A nanobody against a Planctomycetaceae heavy-metal-associated domain protein

The target was a heavy-metal-associated domain protein from Planctomycetaceae, and the sequence used may be only one domain of it. The binder was a 118-residue nanobody (VHH).

Target sequence: MNAALPTLRALCGVFLLTAATTASAAPESPATTAAPAATVITVGEMCGGCVKRIEATLNPVDGIAKVRCDIQKKTVTVWPDPQVKLSPKWLWEAMESIGKTPEKLVGPSGTFTEKPKS

Starting nanobody sequence: EVQLVESGGGLVQPGGSLRLSCTASGMISSIIAMGWYRQAPGNQRELAATITSLGFTTYADSVKGRFTISRDKNTVYLQMNSLKPEDTAVYYCHLLALSRPSGLRTYWGQGTQVTVSS

Computed backbone of the complex, before any changes:
């Protein structure tokens, strides 16, 4: 009775669940379509530890729906909750506090290569 | 309303030490980061040290090994050792927070003067 260990994290369940929605090979629509204008922040360097620090600090913030880091592009993308406007100054100072001073910030309020005033 | 109360500045000789403290009060739902920025005469305000709610610390290169930041609840401390004349500046407490009713805000103290002079 001490038989099979559970084995795989990458279960074929992902494929089986999508079978009922074969016509929905269509789209990652819900996430991309519902997202308001994101802010993309470019930093000087990005590593796995940097990603962990950024995501752990920003993901739980009320008003932020999602944060994604891209190590290769050296970017952090921040999506606000619906109807929330994230101050570019707040985001810049948040990144400074995490130790990742931005080089560029592009969002709904514009493009910034220095700390925004608001 | 959120308020920051700073203390601990003053005049010291080179090689001396000071300890700054800053206590945040008011309707604060969560603290994301606290720390100090400093502004020398004729210069822009720059980050000196910050600490996040998760305990991640960040220091300017010019103060590493000499300054130590720590936090106890709503109070942040900056121990400044081996002070040099170039550390002379106004030190501003900085709070990155979620507060009611204001939402995601950054707050600044009034500043405390640190003067290092022989």
């Amino acid at each position: 009775m001490n038989a099979a260990l559970p084995t795989l994290r990458a279960l074929c369940g992902v494929f089986l669940l999508t079978a009922a929605t074969t016509a929905s090979a269509a789209p990652e629509s819900p996430a991309t379509t519902a997202a308001p204008a994101a802010t993309v922040i470019t930093v000087g360097e990005m590593c796995g530890g940097c990603v962990k620090r950024i995501e752990a600090t920003l993901n739980p913030v009320d008003g932020i729906a999602k944060v994604r880091c891209d190590i290769q592009k050296k970017t952090v993308t921040v999506w606000p909750d619906p109807q929330v406007k994230l101050s570019p100054k707040w985001l810049w100072e948040a990144m400074e506090s995490i130790g990742k001073t931005p080089e560029k910030l592009v969002g709904p309020s514009g493009t910034f290569t220095e700390k925004p005033k608001s | 309303e959120v308020q920051l109360v700073e203390s601990g500045g003053g005049l010291v000789q080179p090689g001396g030490s000071l300890r700054l403290s800053c206590t945040a009060s008011g309707m604060i739902s969560s603290i994301i980061a606290m720390g100090w920025y400093r502004q020398a005469p004729g210069n822009q305000r720059e980050l000196a040290a910050t600490i996040t709610s998760l305990g991640f610390t960040t220091y300017a290169d010019s103060v590493k090994g000499r300054f130590t930041i720590s936090r106890d609840k709503n109070t942040v401390y900056l121990q400044m050792n081996s002070l040099k004349p170039e550390d002379t500046a106004v030190y501003y407490c900085h709070l990155l927070a979620l507060s009611r009713p204001s939402g995601l805000r950054t707050y600044w103290g009034q500043g405390t003067q640190v003067t290092v002079s022989s």

The site spanned two helical stretches of the target, K52 to T57 and K89 to I98, and neighboring loop residues including V61, D62, L86 and G99. Numbering runs sequentially along each chain and follows no antibody scheme.

Every structure, gain, loss and tie described here was a computed estimate, and none was measured. Each variant was built from the parent sequence, meaning the best design up to that point, and compared with it.

1. T57→Y rendered the binder far less potent in the prediction. The binder's T57, in CDR2, had only grazed target R53, and with tyrosine there the complex could not be modelled reliably. So faint a contact did not explain the loss, though the threonine may have helped shape the loop. The mutation was dropped.

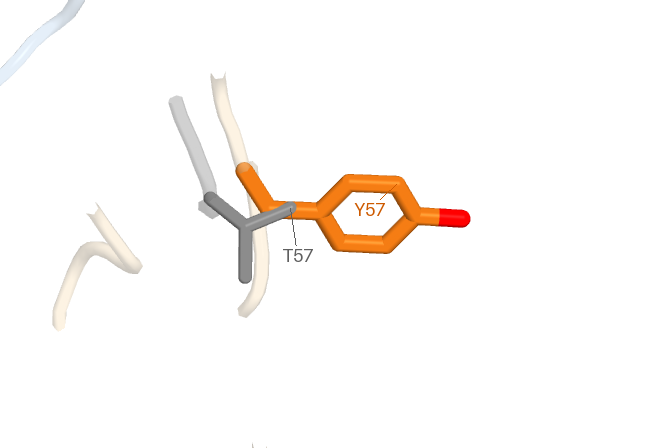
Binder T57→Y, with the old side chain in gray and the new one in orange; target residues, blue in these close-ups, are too distant to be drawn here. Only one of the repeated predictions is pictured each time, with dashes for its possible hydrogen bonds; some don't hold up in repeat predictions, and the text doesn't count them.

2. F56→D was evaluated next, and the verdict was a predicted loss. In CDR2, F56 had rested against target R53. Aspartate could in principle pair with arginine, yet the variant yielded no dependable binding mode. The arginine may have been better served by a broad aromatic face than by a short acid, and F56 stayed.

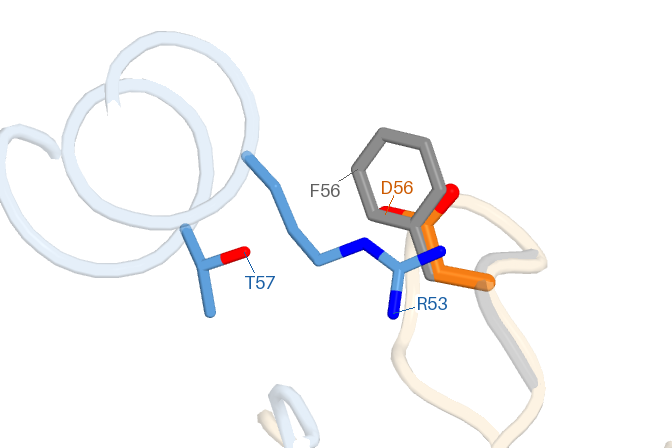
Binder F56→D, with the variant laid onto the earlier design's pose, beside target R53 and T57.

3. Applied to the parent sequence, L96→M was predicted to disfavor binding. This CDR3 leucine had sat against W90 and A94 on the target helix. Methionine is also hydrophobic, but it is longer and more flexible, and the binder's placement became uncertain. The patch probably suited leucine's compact, branched shape, and leucine was retained.

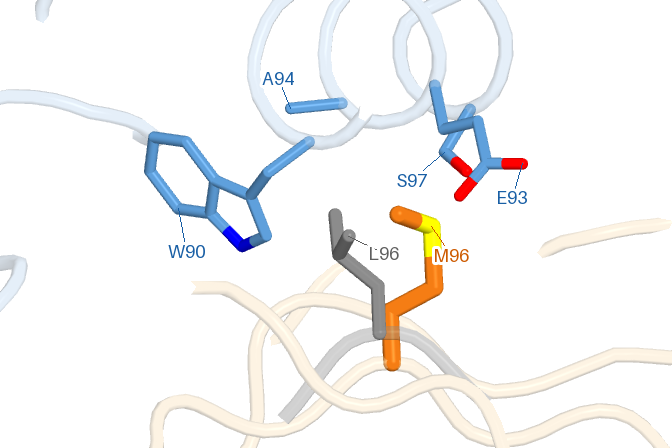
Binder L96→M with target W90, E93, A94 and S97.

4. The bottom line on T106→S was greatly improved predicted binding. In CDR3, T106 had leaned on target W90 and E93 and hydrogen-bonded to E93. Serine gave up the packing but kept the bond, while binder I32 gained contact with target W90 and binder L96 with target E93. Removing the methyl group may have let the surrounding residues settle closer to the helix. This variant became the parent sequence.

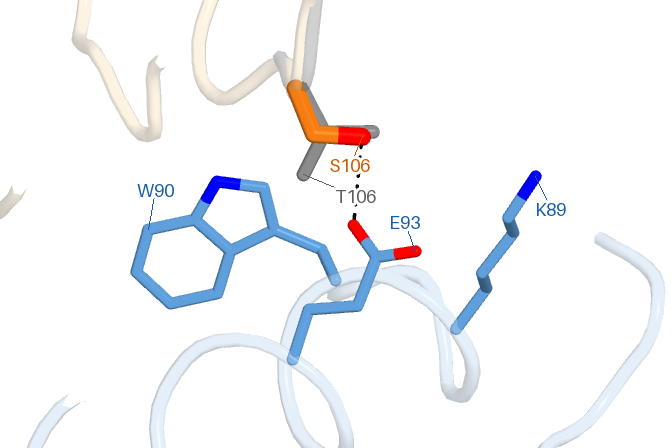
Binder T106→S with target K89, W90 and E93.

5. Modelling T50→W/T57→E suggested much poorer binding to the target. In CDR2, T50 had touched target S97 and hydrogen-bonded to its backbone, while binder T57 lay at the fringe of target R53. No trustworthy complex emerged. Tryptophan removed the hydroxyl and added bulk at a close contact, but the glutamate could also have been responsible. Neither was kept.

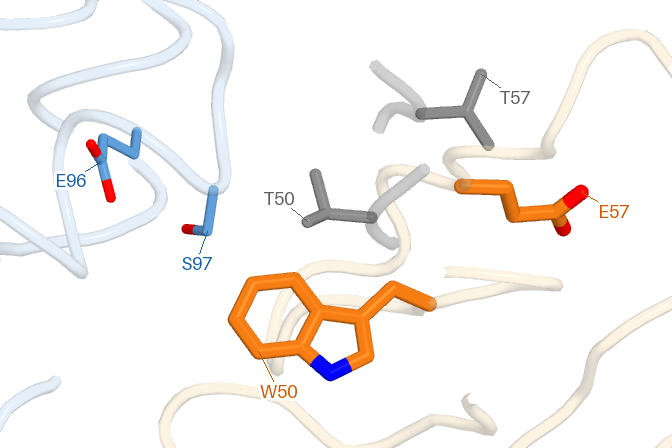
Binder T50→W/T57→E, with target E96 and S97 drawn.

6. H94→K made the binder much less potent, as modelled. At the base of CDR3, H94 had hydrogen-bonded to target E93. Lysine still touched that glutamate but lost the bond, despite its complementary charge. The backbone of binder R105 also lost its hydrogen bond to target W90, though binder I32 reached target V61. A well-placed donor seemed to matter more than positive charge, so histidine remained.

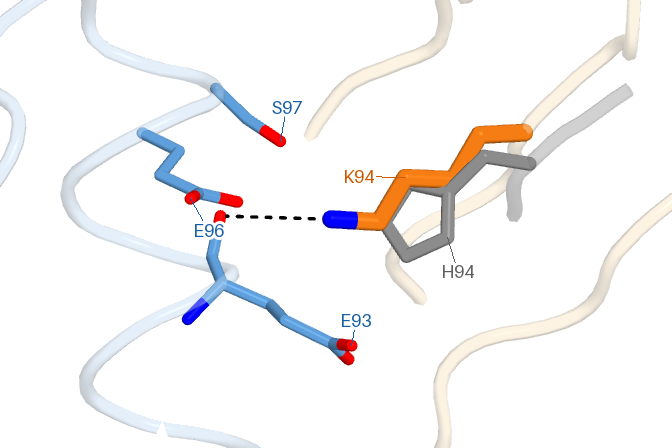
Binder H94→K with target E93, E96 and S97.

7. For T52→F/L98→Y, the verdict was a large predicted loss. The binder's T52, in CDR2, had brushed target T57 and S97, and its L98, in CDR3, had lain against target D62. With aromatic rings at both positions, the model could not place the binder with confidence. Crowding was a plausible cause, but it could not be assigned to either mutation, and both were discarded.

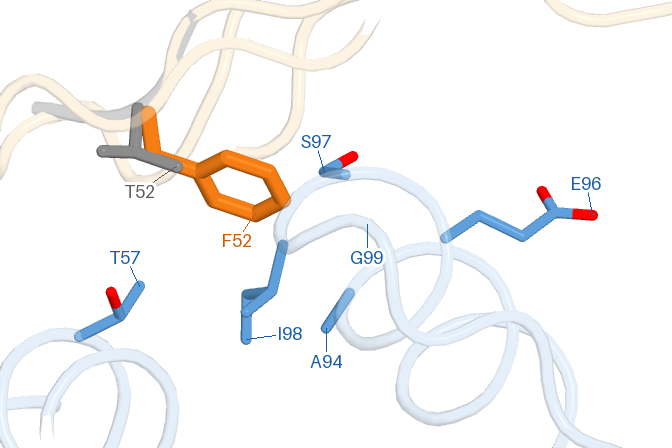
Binder T52→F, with the variant laid onto the earlier design's pose, among target T57, A94, E96, S97, I98 and G99.

8. On the parent sequence, F56→I strongly disfavored binding in the calculation. Isoleucine still met target R53, as phenylalanine had. Binder I32 even gained contact with target V61, and binder T58 gained hydrogen bonds to the target backbone at S97 and G99. The contacts therefore did not account for the loss. Together with the aspartate result, it suggested that a flat ring suited the arginine, whose charged end can stack on aromatic faces. F56 was kept.

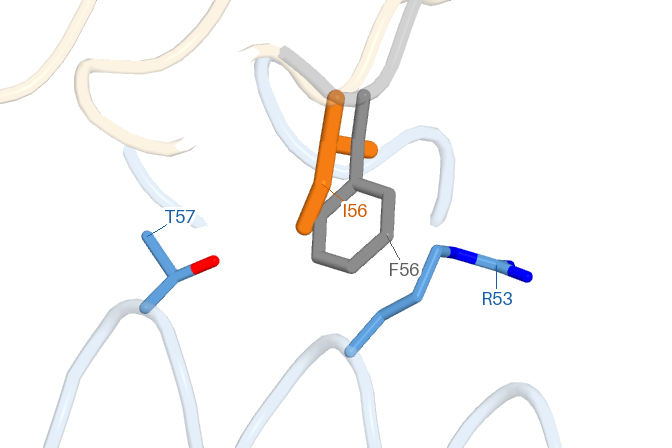
Binder F56→I with target R53 and T57.

9. S106→N came down to much poorer predicted binding. Asparagine preserved serine's hydrogen bond to target E93 and added packing against it. Binder I32 reached target V61, but the backbone bond from binder R105 to target W90 disappeared. Since both threonine and asparagine fared worse than serine, the position appeared to favor a very small hydrogen-bond donor. Serine stayed.

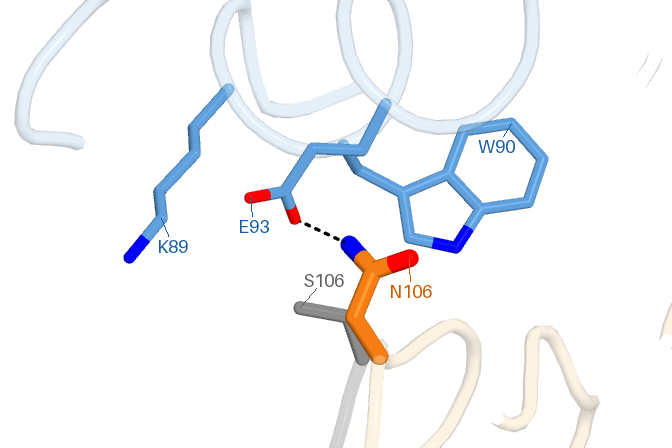
Binder S106→N with target K89, W90 and E93.

10. Evaluating F56→L/S106→K pointed to far weaker predicted binding. The pair removed the ring that lay on target R53 and put a long cation in place of the serine bonded to target E93. The resulting pose was too uncertain to interpret. Earlier variants made both mutations suspect, but this one did not separate them, and neither was carried forward.

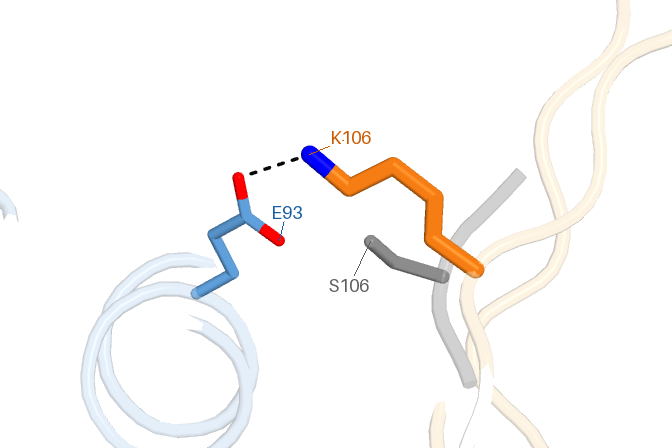
Binder S106→K with target E93.

11. L104→I left the binder far less potent by prediction. In CDR3, L104 had nestled against target V61 and W90, and the isoleucine variant gave no reliable complex. The two side chains are the same size, but isoleucine branches next to the backbone, which may have compromised the loop's shape or its reach into this hydrophobic patch. Leucine remained.

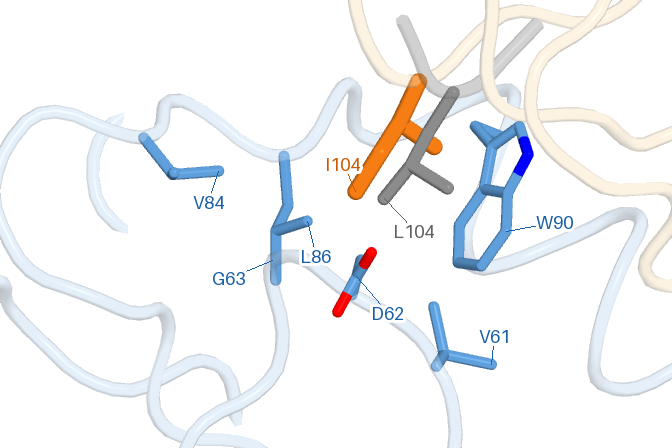
Binder L104→I with target V61, D62, G63, V84, L86 and W90.

12. L54→A was assessed, and the verdict was a predicted gain. This CDR2 leucine had contacted target A56, and alanine did so too. Elsewhere, binder I32 picked up target V61 and binder T52 picked up target I98. The shorter side chain plausibly let CDR2 approach the target more closely. The variant became the parent sequence, now carrying A54 and S106.

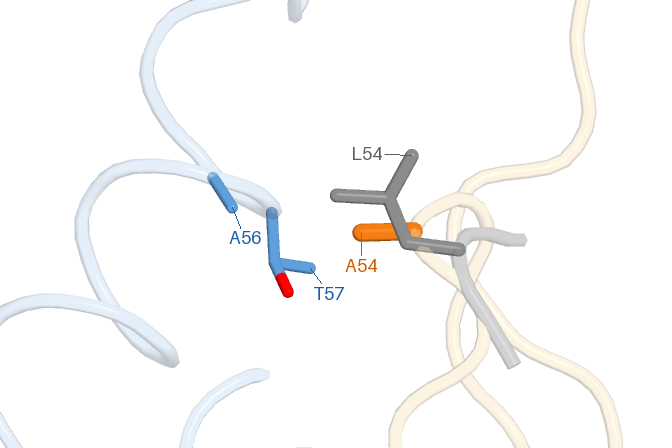
Binder L54→A with target A56 and T57.

13. Applied to this new parent sequence, L104→I was again predicted to disfavor binding strongly. This time the complex could be interpreted: leucine had touched target V61 and W90, whereas isoleucine touched L86 and W90. That exchange alone did not explain the size of the loss, but the repeated result supported the inference that branching near the backbone fitted poorly here. The mutation was dropped.

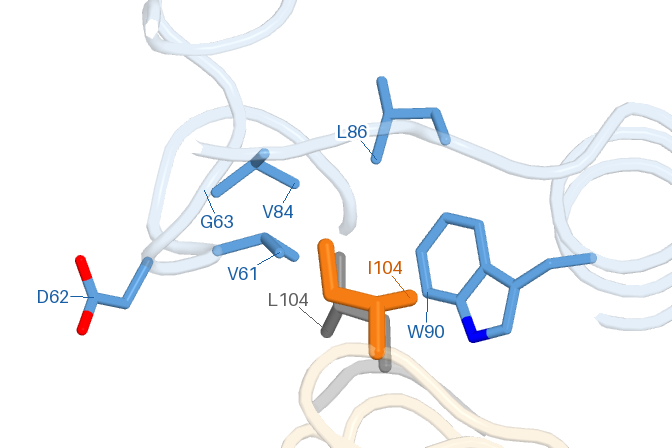
Binder L104→I in the A54 background, with target V61, D62, G63, V84, L86 and W90.

14. The bottom line on A97→F was essentially unaffected predicted binding. At this CDR3 position, alanine and phenylalanine alike only skimmed target W90, so the ring apparently found little to bury. Binder R100 gained a salt bridge to target D62 and binder T58 a hydrogen bond to the backbone of target I98, while framework Y37 lost its bond to target E96. These shifts may have offset each other, and the parent sequence was unchanged.

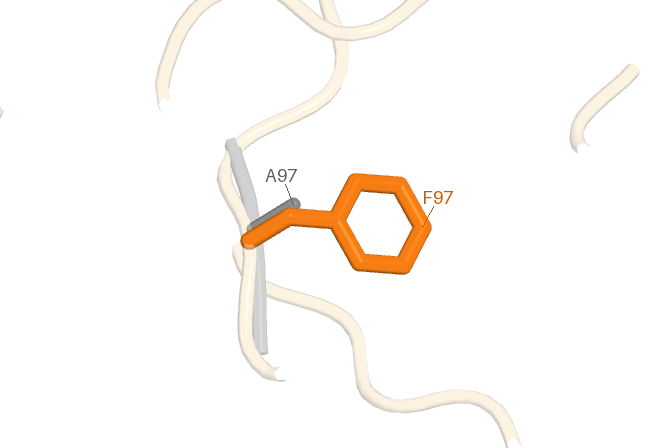
Binder A97→F, with no target residue close enough to be drawn.

15. Modelling I32→F/F56→Y suggested much poorer binding. In CDR1, I32 had touched target V61 and W90, and phenylalanine extended this to target T57, L58, A94 and I98. Binder Y56 kept the contact with target R53, and binder T58 gained a bond to the backbone of target S97. However, binder T52 lost target I98, and binder A54 lost target A56. The larger residue at 32 may have propped CDR2 away, although the tyrosine's hydroxyl could not be excluded as a cause. Both were rejected.

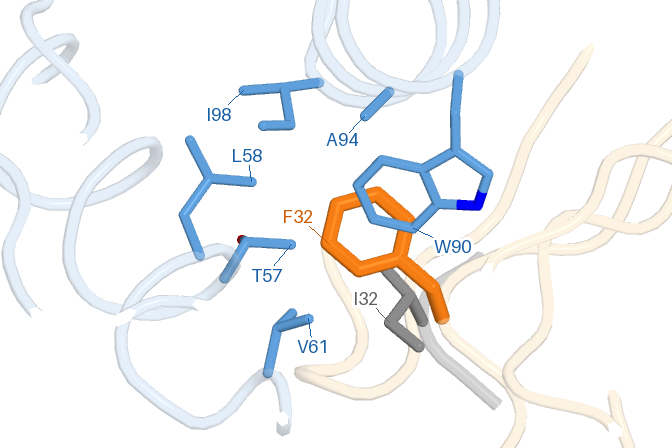
Binder I32→F with target T57, L58, V61, W90, A94 and I98.

16. T52→V/L104→M rendered the binder more potent in the prediction. Binder V52 kept threonine's contacts with target T57 and I98 and added S97, presenting a similarly sized but wholly nonpolar side chain. Binder M104 stayed on target W90 and exchanged V61 for L86. Isoleucine had made the same exchange and fared badly, so reaching L86 was not sufficient in itself; the unbranched methionine may have fitted more easily. Binder T58 gained hydrogen bonds to the target backbone at S97 and I98, and the backbone bond to target W90 passed from binder R105 to binder A97. Neither mutation could be credited alone, and both entered the parent sequence.

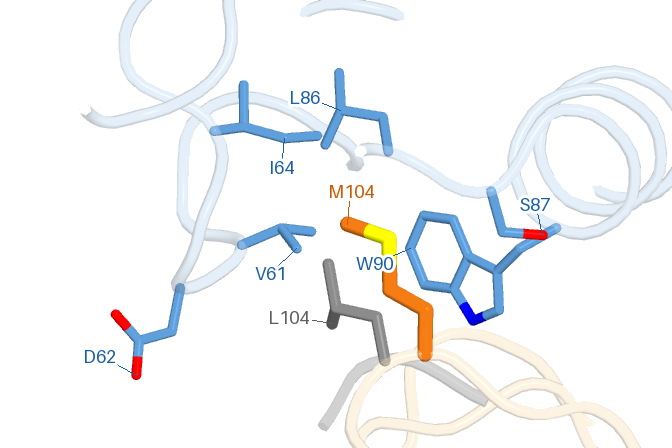
Binder L104→M with target V61, D62, I64, L86, S87 and W90.

17. The verdict on S53→N/L96→M was a large predicted loss. In CDR2, S53 had grazed target T57, and asparagine added only glancing contacts with target A56 and P60. Binder M96 matched leucine's contacts with target W90, E93 and A94. Binder M104 gained target V61 and G63, but binder A97 lost its backbone bond to target W90. Methionine at 96 had already fared worse alone, making it a likely contributor, while the asparagine's effect remained unknown. Neither was adopted.

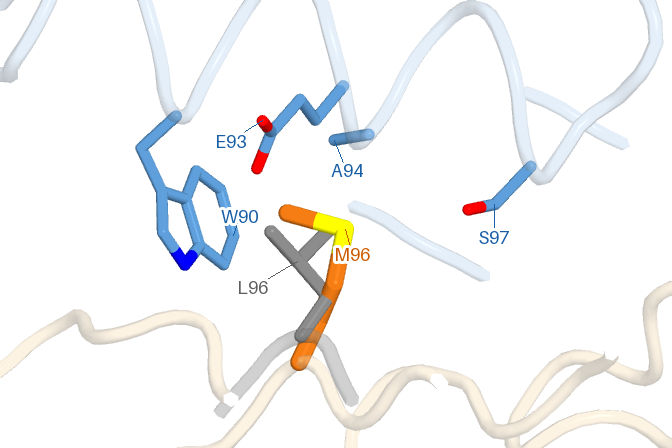
Binder L96→M with target W90, E93, A94 and S97.

18. Introduced into the parent sequence, I32→M/T58→Y was computed to disfavor binding strongly. Binder M32 kept target W90 and traded V61 for target T57 and A94. In CDR2, T58 had hydrogen-bonded to target R53 and to the target backbone at S97 and I98; tyrosine retained only its packing against target G99. Binder V52 also lost target I98, and binder T57 lost its backbone bond to target R53, though binder M104 gained target S87. Disruption of the polar network was a likely cause, but the mutations were not tested separately. Both were dropped.

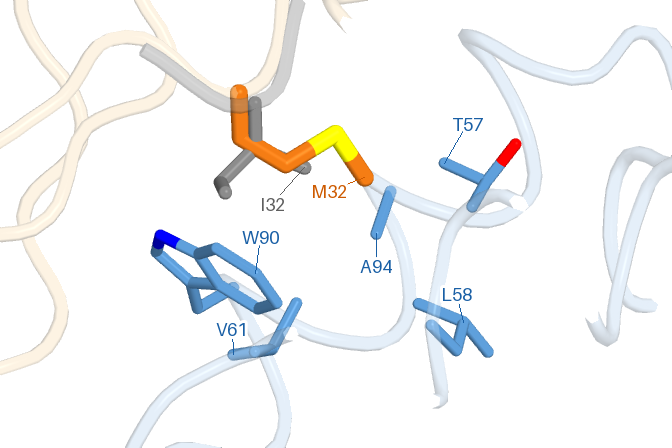
Binder I32→M with target T57, L58, V61, W90 and A94.

The best design overall was variant 16, which carried T52→V/L54→A/L104→M/T106→S. It was predicted to bind far better than the starting nanobody, and its interface was modelled with confidence.

Final nanobody sequence: EVQLVESGGGLVQPGGSLRLSCTASGMISSIIAMGWYRQAPGNQRELAATIVSAGFTTYADSVKGRFTISRDKNTVYLQMNSLKPEDTAVYYCHLLALSRPSGMRSYWGQGTQVTVSS

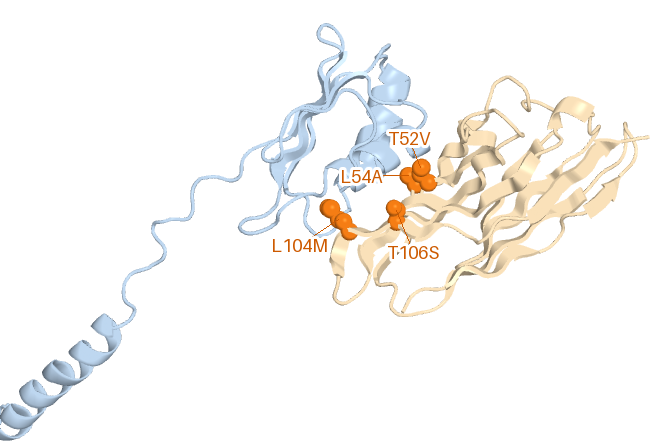
The final complex, with the target in pale blue, the binder in pale orange and the side chains that differ from the start as orange spheres.

The predictions favored a close fit of mostly modest side chains. Target W90 and its nonpolar neighbors were covered by binder I32, L96 and M104, with binder L98 against target V61 and D62. Aliphatic residues suited this surface, but shape mattered: leucine was preferred to methionine at 96, and leucine or methionine to isoleucine at 104. Target E93 was best met by histidine at binder position 94 and a small serine at 106, while framework Y37 supplied a hydrogen bond to target E96.

In CDR2, the predictions favored phenylalanine at 56 against target K52 and R53, and alanine at 54 against target A56. Valine at 52 fitted against target T57, S97 and I98, although its benefit was seen only together with M104. The threonines at 50 and 58 hydrogen-bonded to the target backbone around S97, and those at 57 and 58 engaged target R53.

The predictions argued against trading these contacts for a complementary charge, as with aspartate at binder position 56 or lysine at 94, and against added bulk at 57 or 106. Larger residues at 32, 50, 52, 53, 58 and 98 appeared only in losing pairs, so the evidence against each was weaker. Extra contacts alone were a poor guide, and the largest predicted gain from any one step came from removing a single methyl group.